Q: What surface of the bacterial ribonuclease VapC does this nanobody cover?

Target sequence: MTVGGYLLDTNIVSELRRKRPEPKLLQWFEAVDDDQLYLSVLTTGEIRRGISRVKDPEKQKELSDWLEITLLPWLGSHLLSVDRHVADVWGNLCGIADRPLPTIDSLLAATAMAHHLALVTRNTSDFQFPELPIINPWDSNLR

Starting nanobody: DVQLVESGGGLVQPGGSLRLSCAASESDILKYKMAWYRQGPGEQRELVAVISVRGKTRYADSVKGRFTISRDNAKNMVYLLMSNLRPEDTAVYYCNRLLHSPWGQGTQVTVSS

This is the structural model for those sequences.
Amino acid sequence: MTVGGYLLDTNIVSELRRKRPEPKLLQWFEAVDDDQLYLSVLTTGEIRRGISRVKDPEKQKELSDWLEITLLPWLGSHLLSVDRHVADVWGNLCGIADRPLPTIDSLLAATAMAHHLALVTRNTSDFQFPELPIINPWDSNLR
Amino acid sequence: DVQLVESGGGLVQPGGSLRLSCAASESDILKYKMAWYRQGPGEQRELVAVISVRGKTRYADSVKGRFTISRDNAKNMVYLLMSNLRPEDTAVYYCNRLLHSPWGQGTQVTVSS
């Protein structure tokens, strides 16, 4: 079974905002149809946390407007919650693990698993789960 | 620095049509997903339409069936054809690379009877 789409992490979305994103990431992003792209509410929370730490009020407003006007409306229904289905997948994942899992990373992994998505991230070592397809666009040879 | 210039706005009666243009002065917009946004009086800026590099399109519900986004790769241009315009379409319209900031100056569209 192929995956039904791609769950983007914070680093992917942050890089795409840059004036000159990494070319390999940009090439991947521009080749994928928007209806295959998803984001977790956890990632929007991470973005908001970063915005809250910005000291320059003009920059803080610029980033907040980008989140609210640019990112969120583009995703529409592809913004995924941590709902009961995700929580069940997460609970099982944590229950069969040999050791405690980092909470946010395991919730993100569970979101991807519950929705049959590949996780797109630069930090592949953080997501070493056997049943989770992972894509690192910075590494062009992994397709 | 990439500069995107919006043009083609104006005053039009309800039911009328306009074509907006988006040109890049120094970059090849052919490699990006591109979008049109608008900001009406007293309103927050909103997404109107998106076009992929390959030409696949998506529209806000409020403009579906009335607006058409397109791209001309030979001219490095993106367009927004607006048909059957309504007073609520009155706004400044902005073109941008998807997910990118900052914004250009935009082009004003005014729909009034």

A: A largely helical patch with adjoining loops. The target offers a basic stretch from R17 to R20, acidic E30, D33, D34 and D35, and hydrophobic L16, F29, W66, L71 and W74. Numbering is sequential along each chain, not an antibody scheme. All structures and outcomes here are computed, so experiments could disagree.

Q: Each variant changes the nanobody and is compared with the parent, the best design so far. What does K33L+L98D do?

A: It is predicted to diminish binding sharply. In the parent, CDR1's K33 forms a salt bridge with target D34 and hydrogen-bonds to the target backbone, while CDR3's L98 rests on target W74. The variant has no reliable pose, but leucine cannot make those side-chain bonds, and aspartate probably suits an aromatic surface poorly.

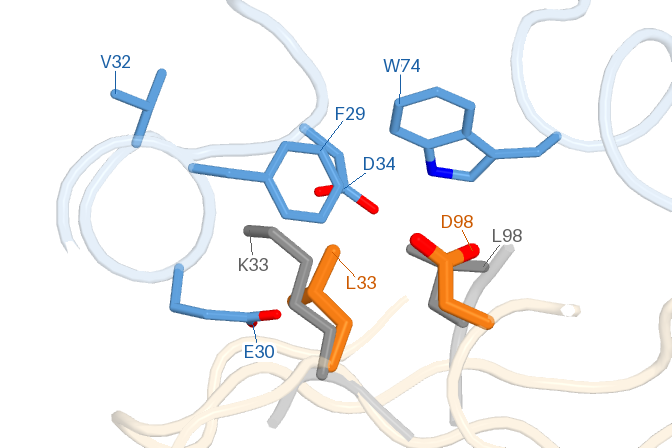
K33L+L98D laid onto the parent's pose near target F29, D34 and W74, with old side chains gray, new ones orange and target residues blue. In every panel, a dashed line is a polar contact in that particular model; only those that persist from model to model count as bonds in the text.

Q: And L98E+L99F, both in CDR3?

A: Predicted binding diminishes. F99 keeps leucine's contacts with target L16, F29, L71 and W74. E98 hydrogen-bonds to W74 but brings negative charge near target D34, a plausible penalty.

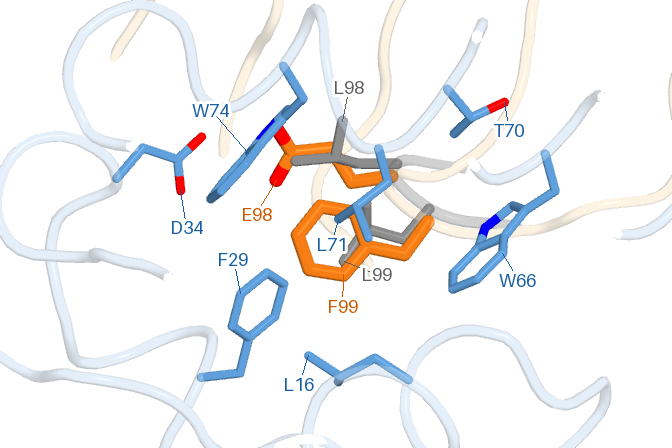
L98E+L99F near target L16, D34 and W74.

Q: What about I29P+K31I in CDR1?

A: This pair is predicted to boost binding and becomes the parent. K31 only grazed target E30, whereas I31 packs against target L26, a hydrophobic match. Position 29 makes no lasting contact either way, though proline might stiffen the loop.

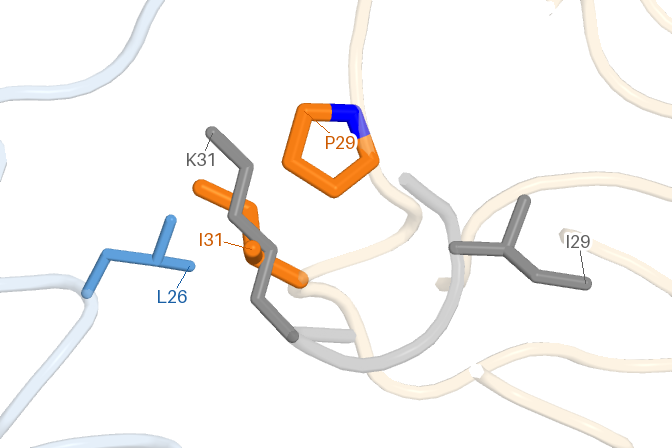
I29P+K31I near target L26.

Q: How does R97K+L99G fare in CDR3?

A: Predicted binding is about unchanged, so the parent stays. K97 loses arginine's hydrogen bonds to the target backbone at R17 to K19, and G99 gives up leucine's hydrophobic contacts. The nanobody shifts, however, and framework Y37 meets target I69 and T70, which may compensate.

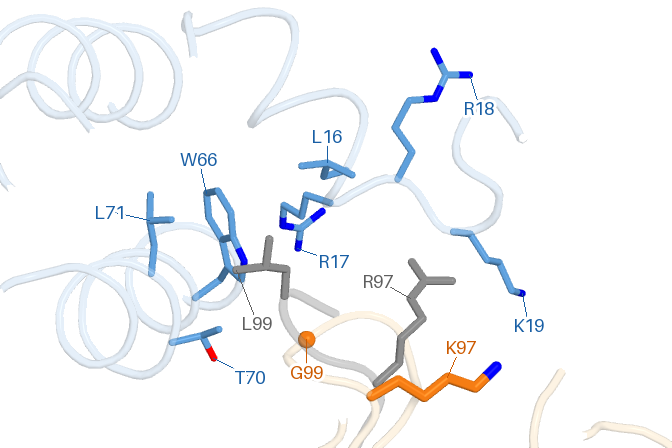
R97K+L99G near target L16, R17, R18, K19 and L71.

Q: And I31W+K33H?

A: A large drop in binding is predicted. W31 loses isoleucine's contact with target L26. H33 still bonds to the target backbone, but the salt bridge with D34 disappears, consistent with histidine being shorter and mostly uncharged.

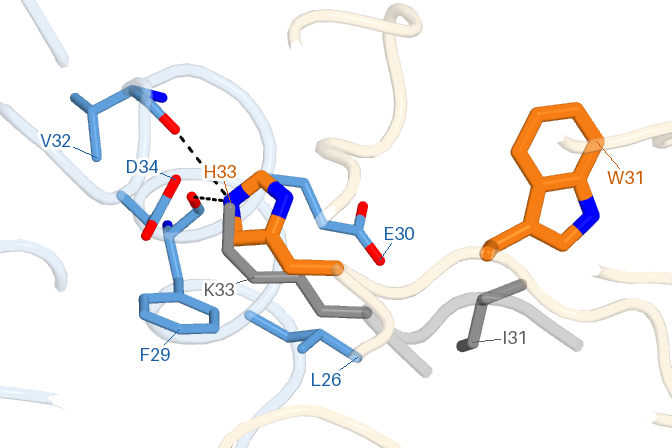
I31W+K33H near target L26, F29 and D34.

Q: What does L98I+P102E do in CDR3?

A: It boosts predicted binding and is carried forward. I98 rests on target W74 as leucine did. E102 only brushes target K19, where proline had no stable contact, so charge attraction may help. Binder Y32 gains target E30, while I31 leaves target L26. These small changes don't clearly explain the gain.

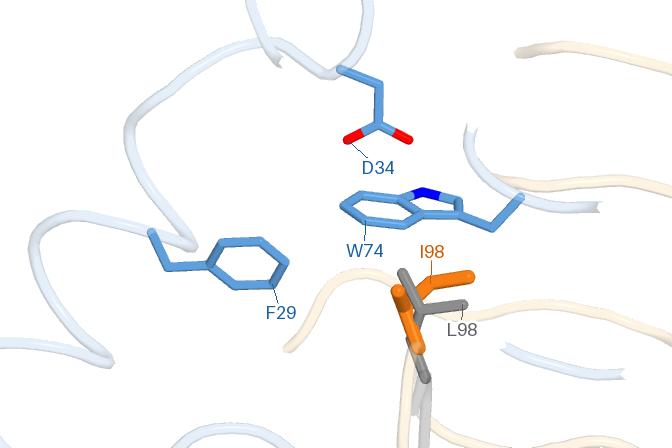
L98I near target F29, D34 and W74.

Q: What about K33A+L99Y?

A: Binding is predicted to diminish greatly. A33 touches target W74 instead of pairing with D34. Y99 keeps target L16 and L71 but loses W74, and the nanobody shifts. Either the lost charge or the bulkier ring could be responsible.

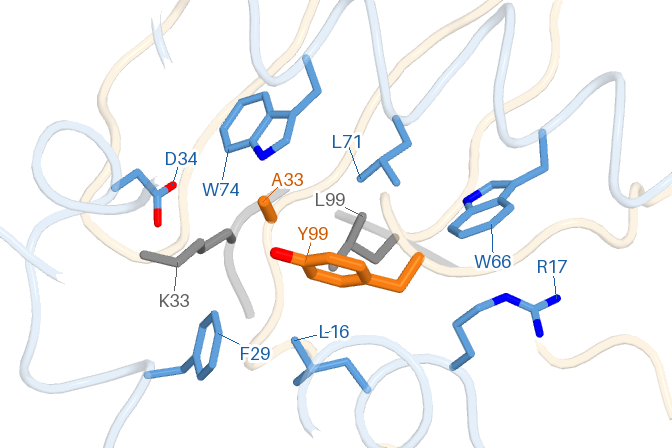
K33A+L99Y near target L16, D34, L71 and W74.

Q: And I31M+R97Y+I98T+S101G?

A: Together they diminish predicted binding. Y97 loses arginine's bonds to the backbone of target R18 and K19. The more polar T98 only skims target W74, and CDR3's G101 loosens the contact with target R17. M31, like isoleucine, hardly reaches the target.

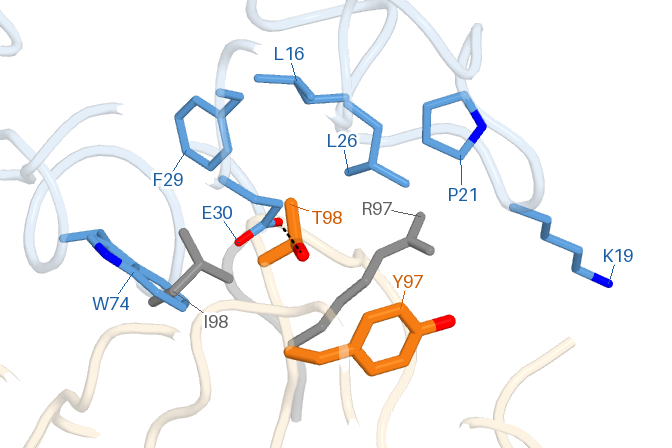
R97Y+I98T near target K19, P21, F29 and W74.

Q: How does I31K+R58K+I98L+S101Q compare?

A: It is expected to diminish binding. In CDR2, K58 keeps arginine's bond to the backbone of target W74 but loses the salt bridge with D34. K31 and L98 change little, and Q101 adds contact with target W66. No single cause is isolated.

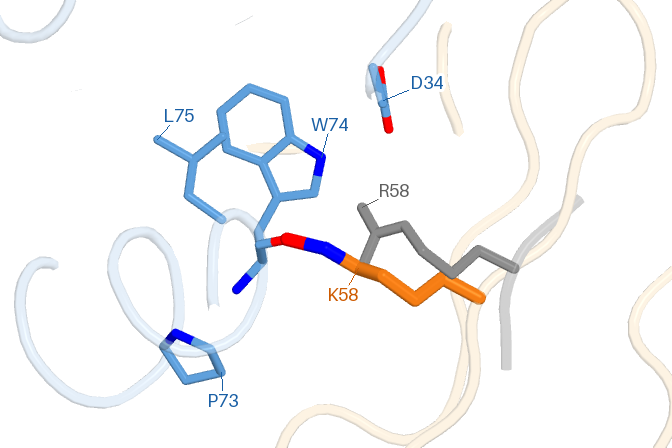
R58K near target D34, P73 and W74.

Q: What happens with R97L+I98F?

A: Modelled binding diminishes steeply. Leucine cannot reproduce R97's side-chain hydrogen bonds to the target's basic loop. F98 adds target F29 to its W74 contact, but binder K33 loses its salt bridge with target D34, perhaps disturbed by the larger ring.

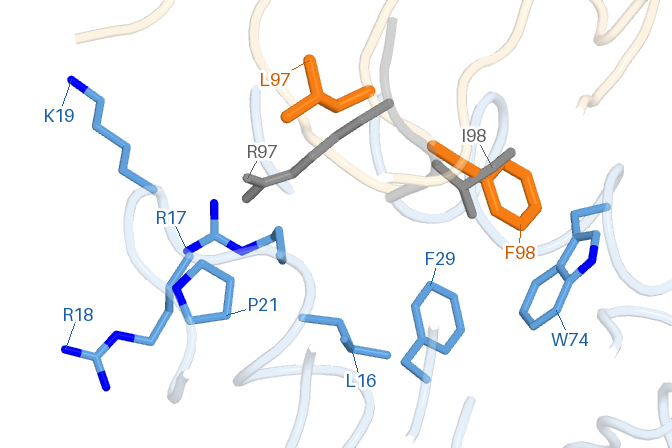
R97L+I98F near target R18, K19, F29 and W74.

Q: And R97Q+L99V?

A: The prediction is greatly diminished binding. Although polar, Q97 makes none of arginine's lasting contacts. The shorter V99 keeps target L16 and W74 but no longer reaches L71.

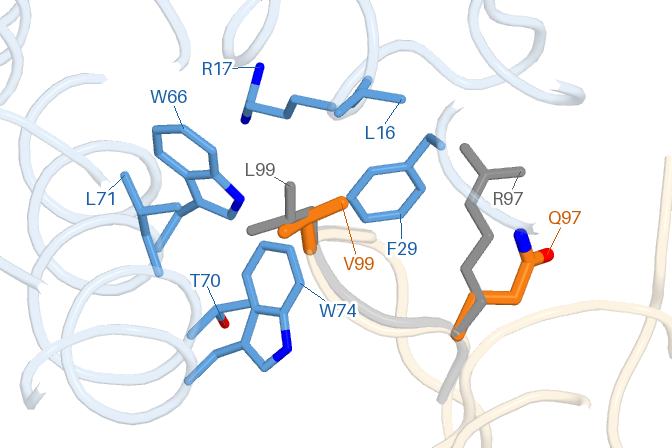
R97Q+L99V near target L16, R17, L71 and W74.

Q: What about I31R+V53K+K56N+I98W?

A: This combination diminishes predicted binding. R31 gains a salt bridge with target E30, CDR2's K53 bonds to the target backbone, and W98 extends to target F29 and L37. But CDR2's N56 trades salt bridges with target D33 and D35 for a hydrogen bond, and the pose shifts, taking binder K33 off target F29. The additions apparently don't repay those losses.

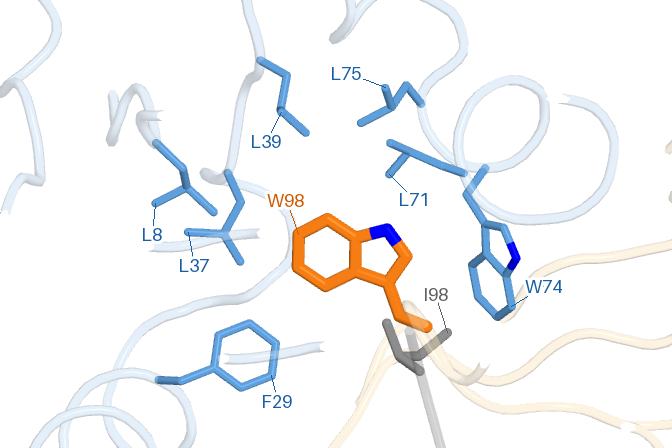
I98W near target F29, L37 and W74.

Q: And R58L+R97W?

A: Binding is predicted to diminish. L58 loses the salt bridge with target D34 and the bond to W74's backbone. W97 merely brushes target K19. Hydrophobic bulk seems a poor replacement for these arginines' polar bonds.

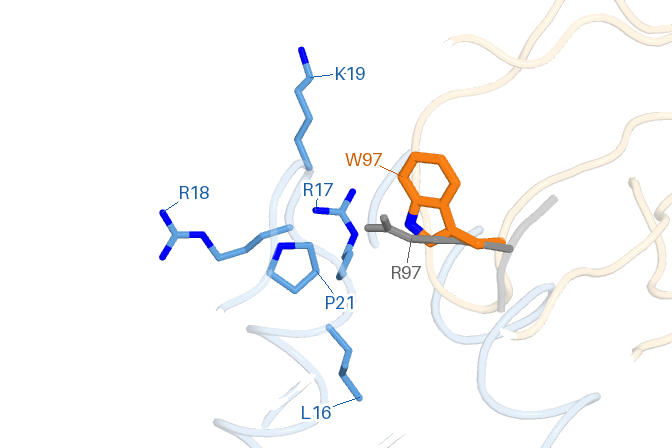
R97W near target R18, K19 and P21.

Q: What does P29L+L99G do?

A: It sharply diminishes predicted binding. Position 29 still makes no lasting contact. G99 keeps its backbone bond to target W66 but vacates L16, L71 and W74. Unlike the earlier L99G variant, this one doesn't shift to find other contacts, which may explain the difference, though losing proline could also matter.

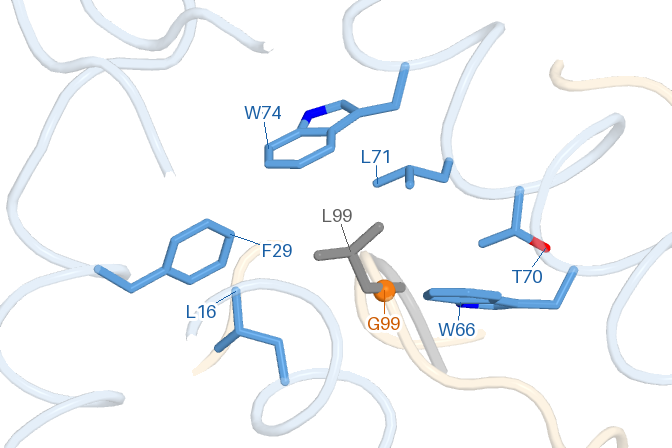
L99G near target L16, W66, L71 and W74.

Q: How about Y32R+V53T+R97G+E102L?

A: Diminished binding is predicted. In CDR1, R32 swaps tyrosine's packing on target L26 and E30 for a salt bridge with E30. G97 abandons the basic loop, L102 moves to target E62, and T53 changes little. The nanobody shifts, and its new contacts seem insufficient.

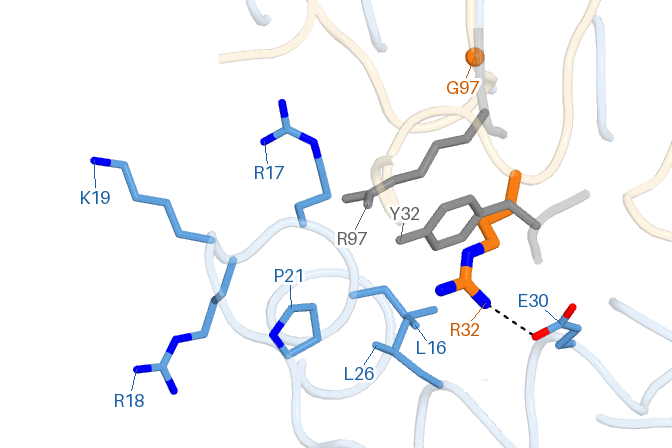
Y32R+R97G near target R18, K19, L26 and E30.

Q: And K56Y+R58K?

A: Predicted binding holds about level, and the parent is kept. Both positions lose their salt bridges to the target's aspartates. Y56 instead lies along target D33 to D35, and binder S52 gains a hydrogen bond to D33, possibly offsetting the loss.

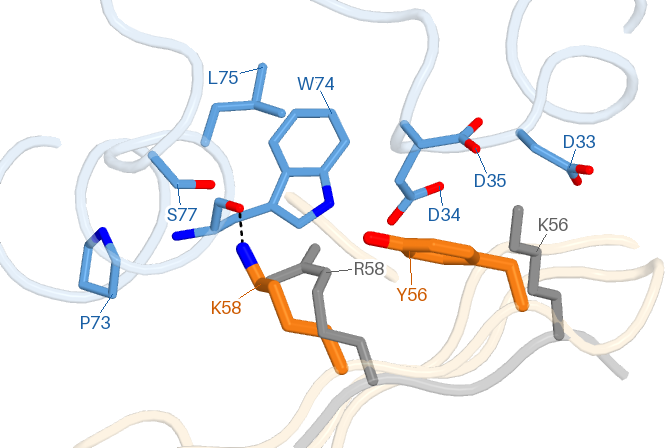
K56Y+R58K near target D33, D34, D35 and W74.

Q: What about D28E+V53L+H100G+S101R?

A: These are predicted to boost binding and form the new parent. R101 keeps serine's contact with target R17 and adds a salt bridge to target E62, which may outweigh the like charges. CDR3's G100 gives up histidine's contact with target K19, while binder D1 gains a backbone bond there. CDR1's E28 has no stable contact and L53 hardly any. The credit belongs to the set.

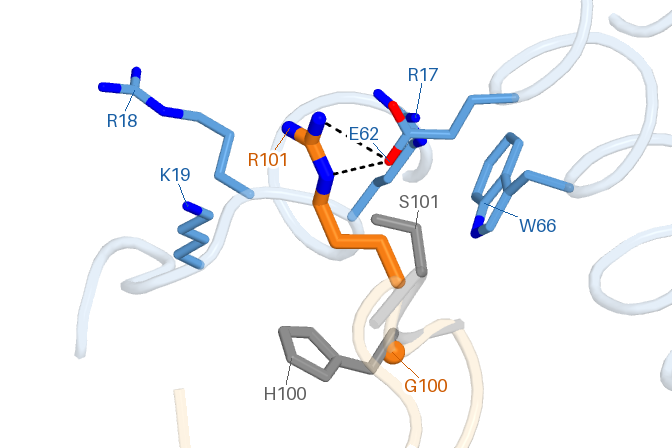
H100G+S101R near target R17, K19 and E62.

Q: And L53Y+I98L+L99Y+G100K?

A: Predicted binding diminishes greatly. Y99 leaves target L16, W66, L71 and W74 for F29 and E30, suggesting that tyrosine fits leucine's site poorly. L98 keeps W74 but loses F29, Y53 makes no stable contact, and K100 sits near the like-charged target R17 and K19.

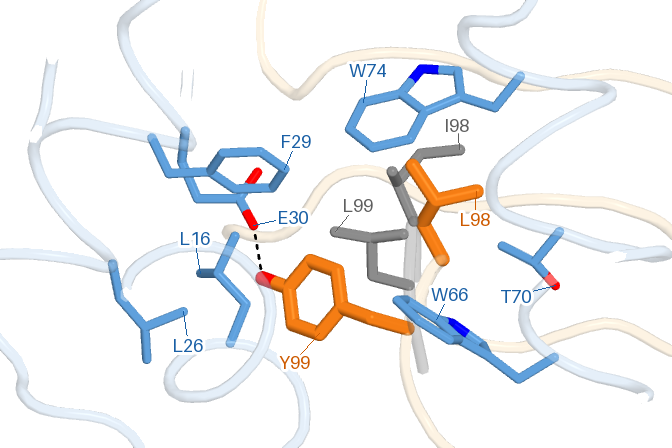
I98L+L99Y near target L16, F29, E30 and W74.

Q: Which design is best overall?

A: The one carrying D28E+I29P+K31I+V53L+L98I+H100G+S101R+P102E. It is predicted to bind far better than the start, with a confidently modelled interface.

Final sequence: DVQLVESGGGLVQPGGSLRLSCAASESEPLIYKMAWYRQGPGEQRELVAVISLRGKTRYADSVKGRFTISRDNAKNMVYLLMSNLRPEDTAVYYCNRILGREWGQGTQVTVSS

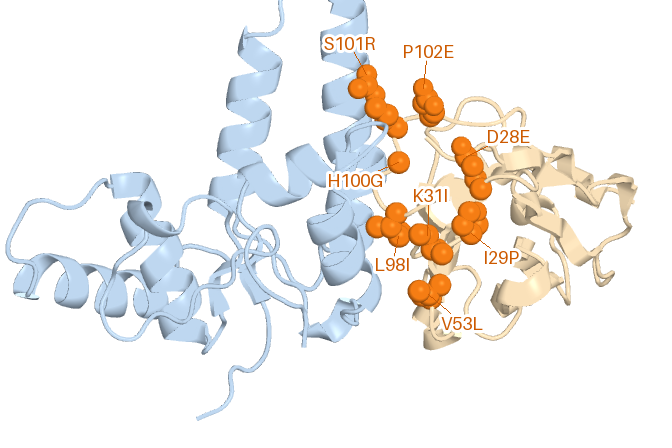
The final complex, with the target pale blue, the nanobody pale orange and side chains that differ from the start as orange spheres.

Q: What does this target want from a binder?

A: The predictions favor a hydrophobic center flanked by long polar side chains, although substitutions always came in groups, so individual roles are inferred. At the center, they favor medium aliphatic residues: binder I98 against target F29 and W74, and L99 among target L16, W66, L71 and W74.

On the acidic side, they favor binder K33, which pairs with target D34 and bonds to the nearby backbone. K56 and R58 add salt bridges but look more replaceable. On the other side, they favor binder R97 bonding to the backbone around target R18, with R101 facing target E62 and E102 facing target K19.

The predictions argue against removing lysine at 33, placing acidic or aromatic residues at 98, or enlarging 99. Replacing R97 or shrinking L99 was tolerated only in one variant that shifted pose. Extra contacts generally bring no predicted benefit when these anchors are lost.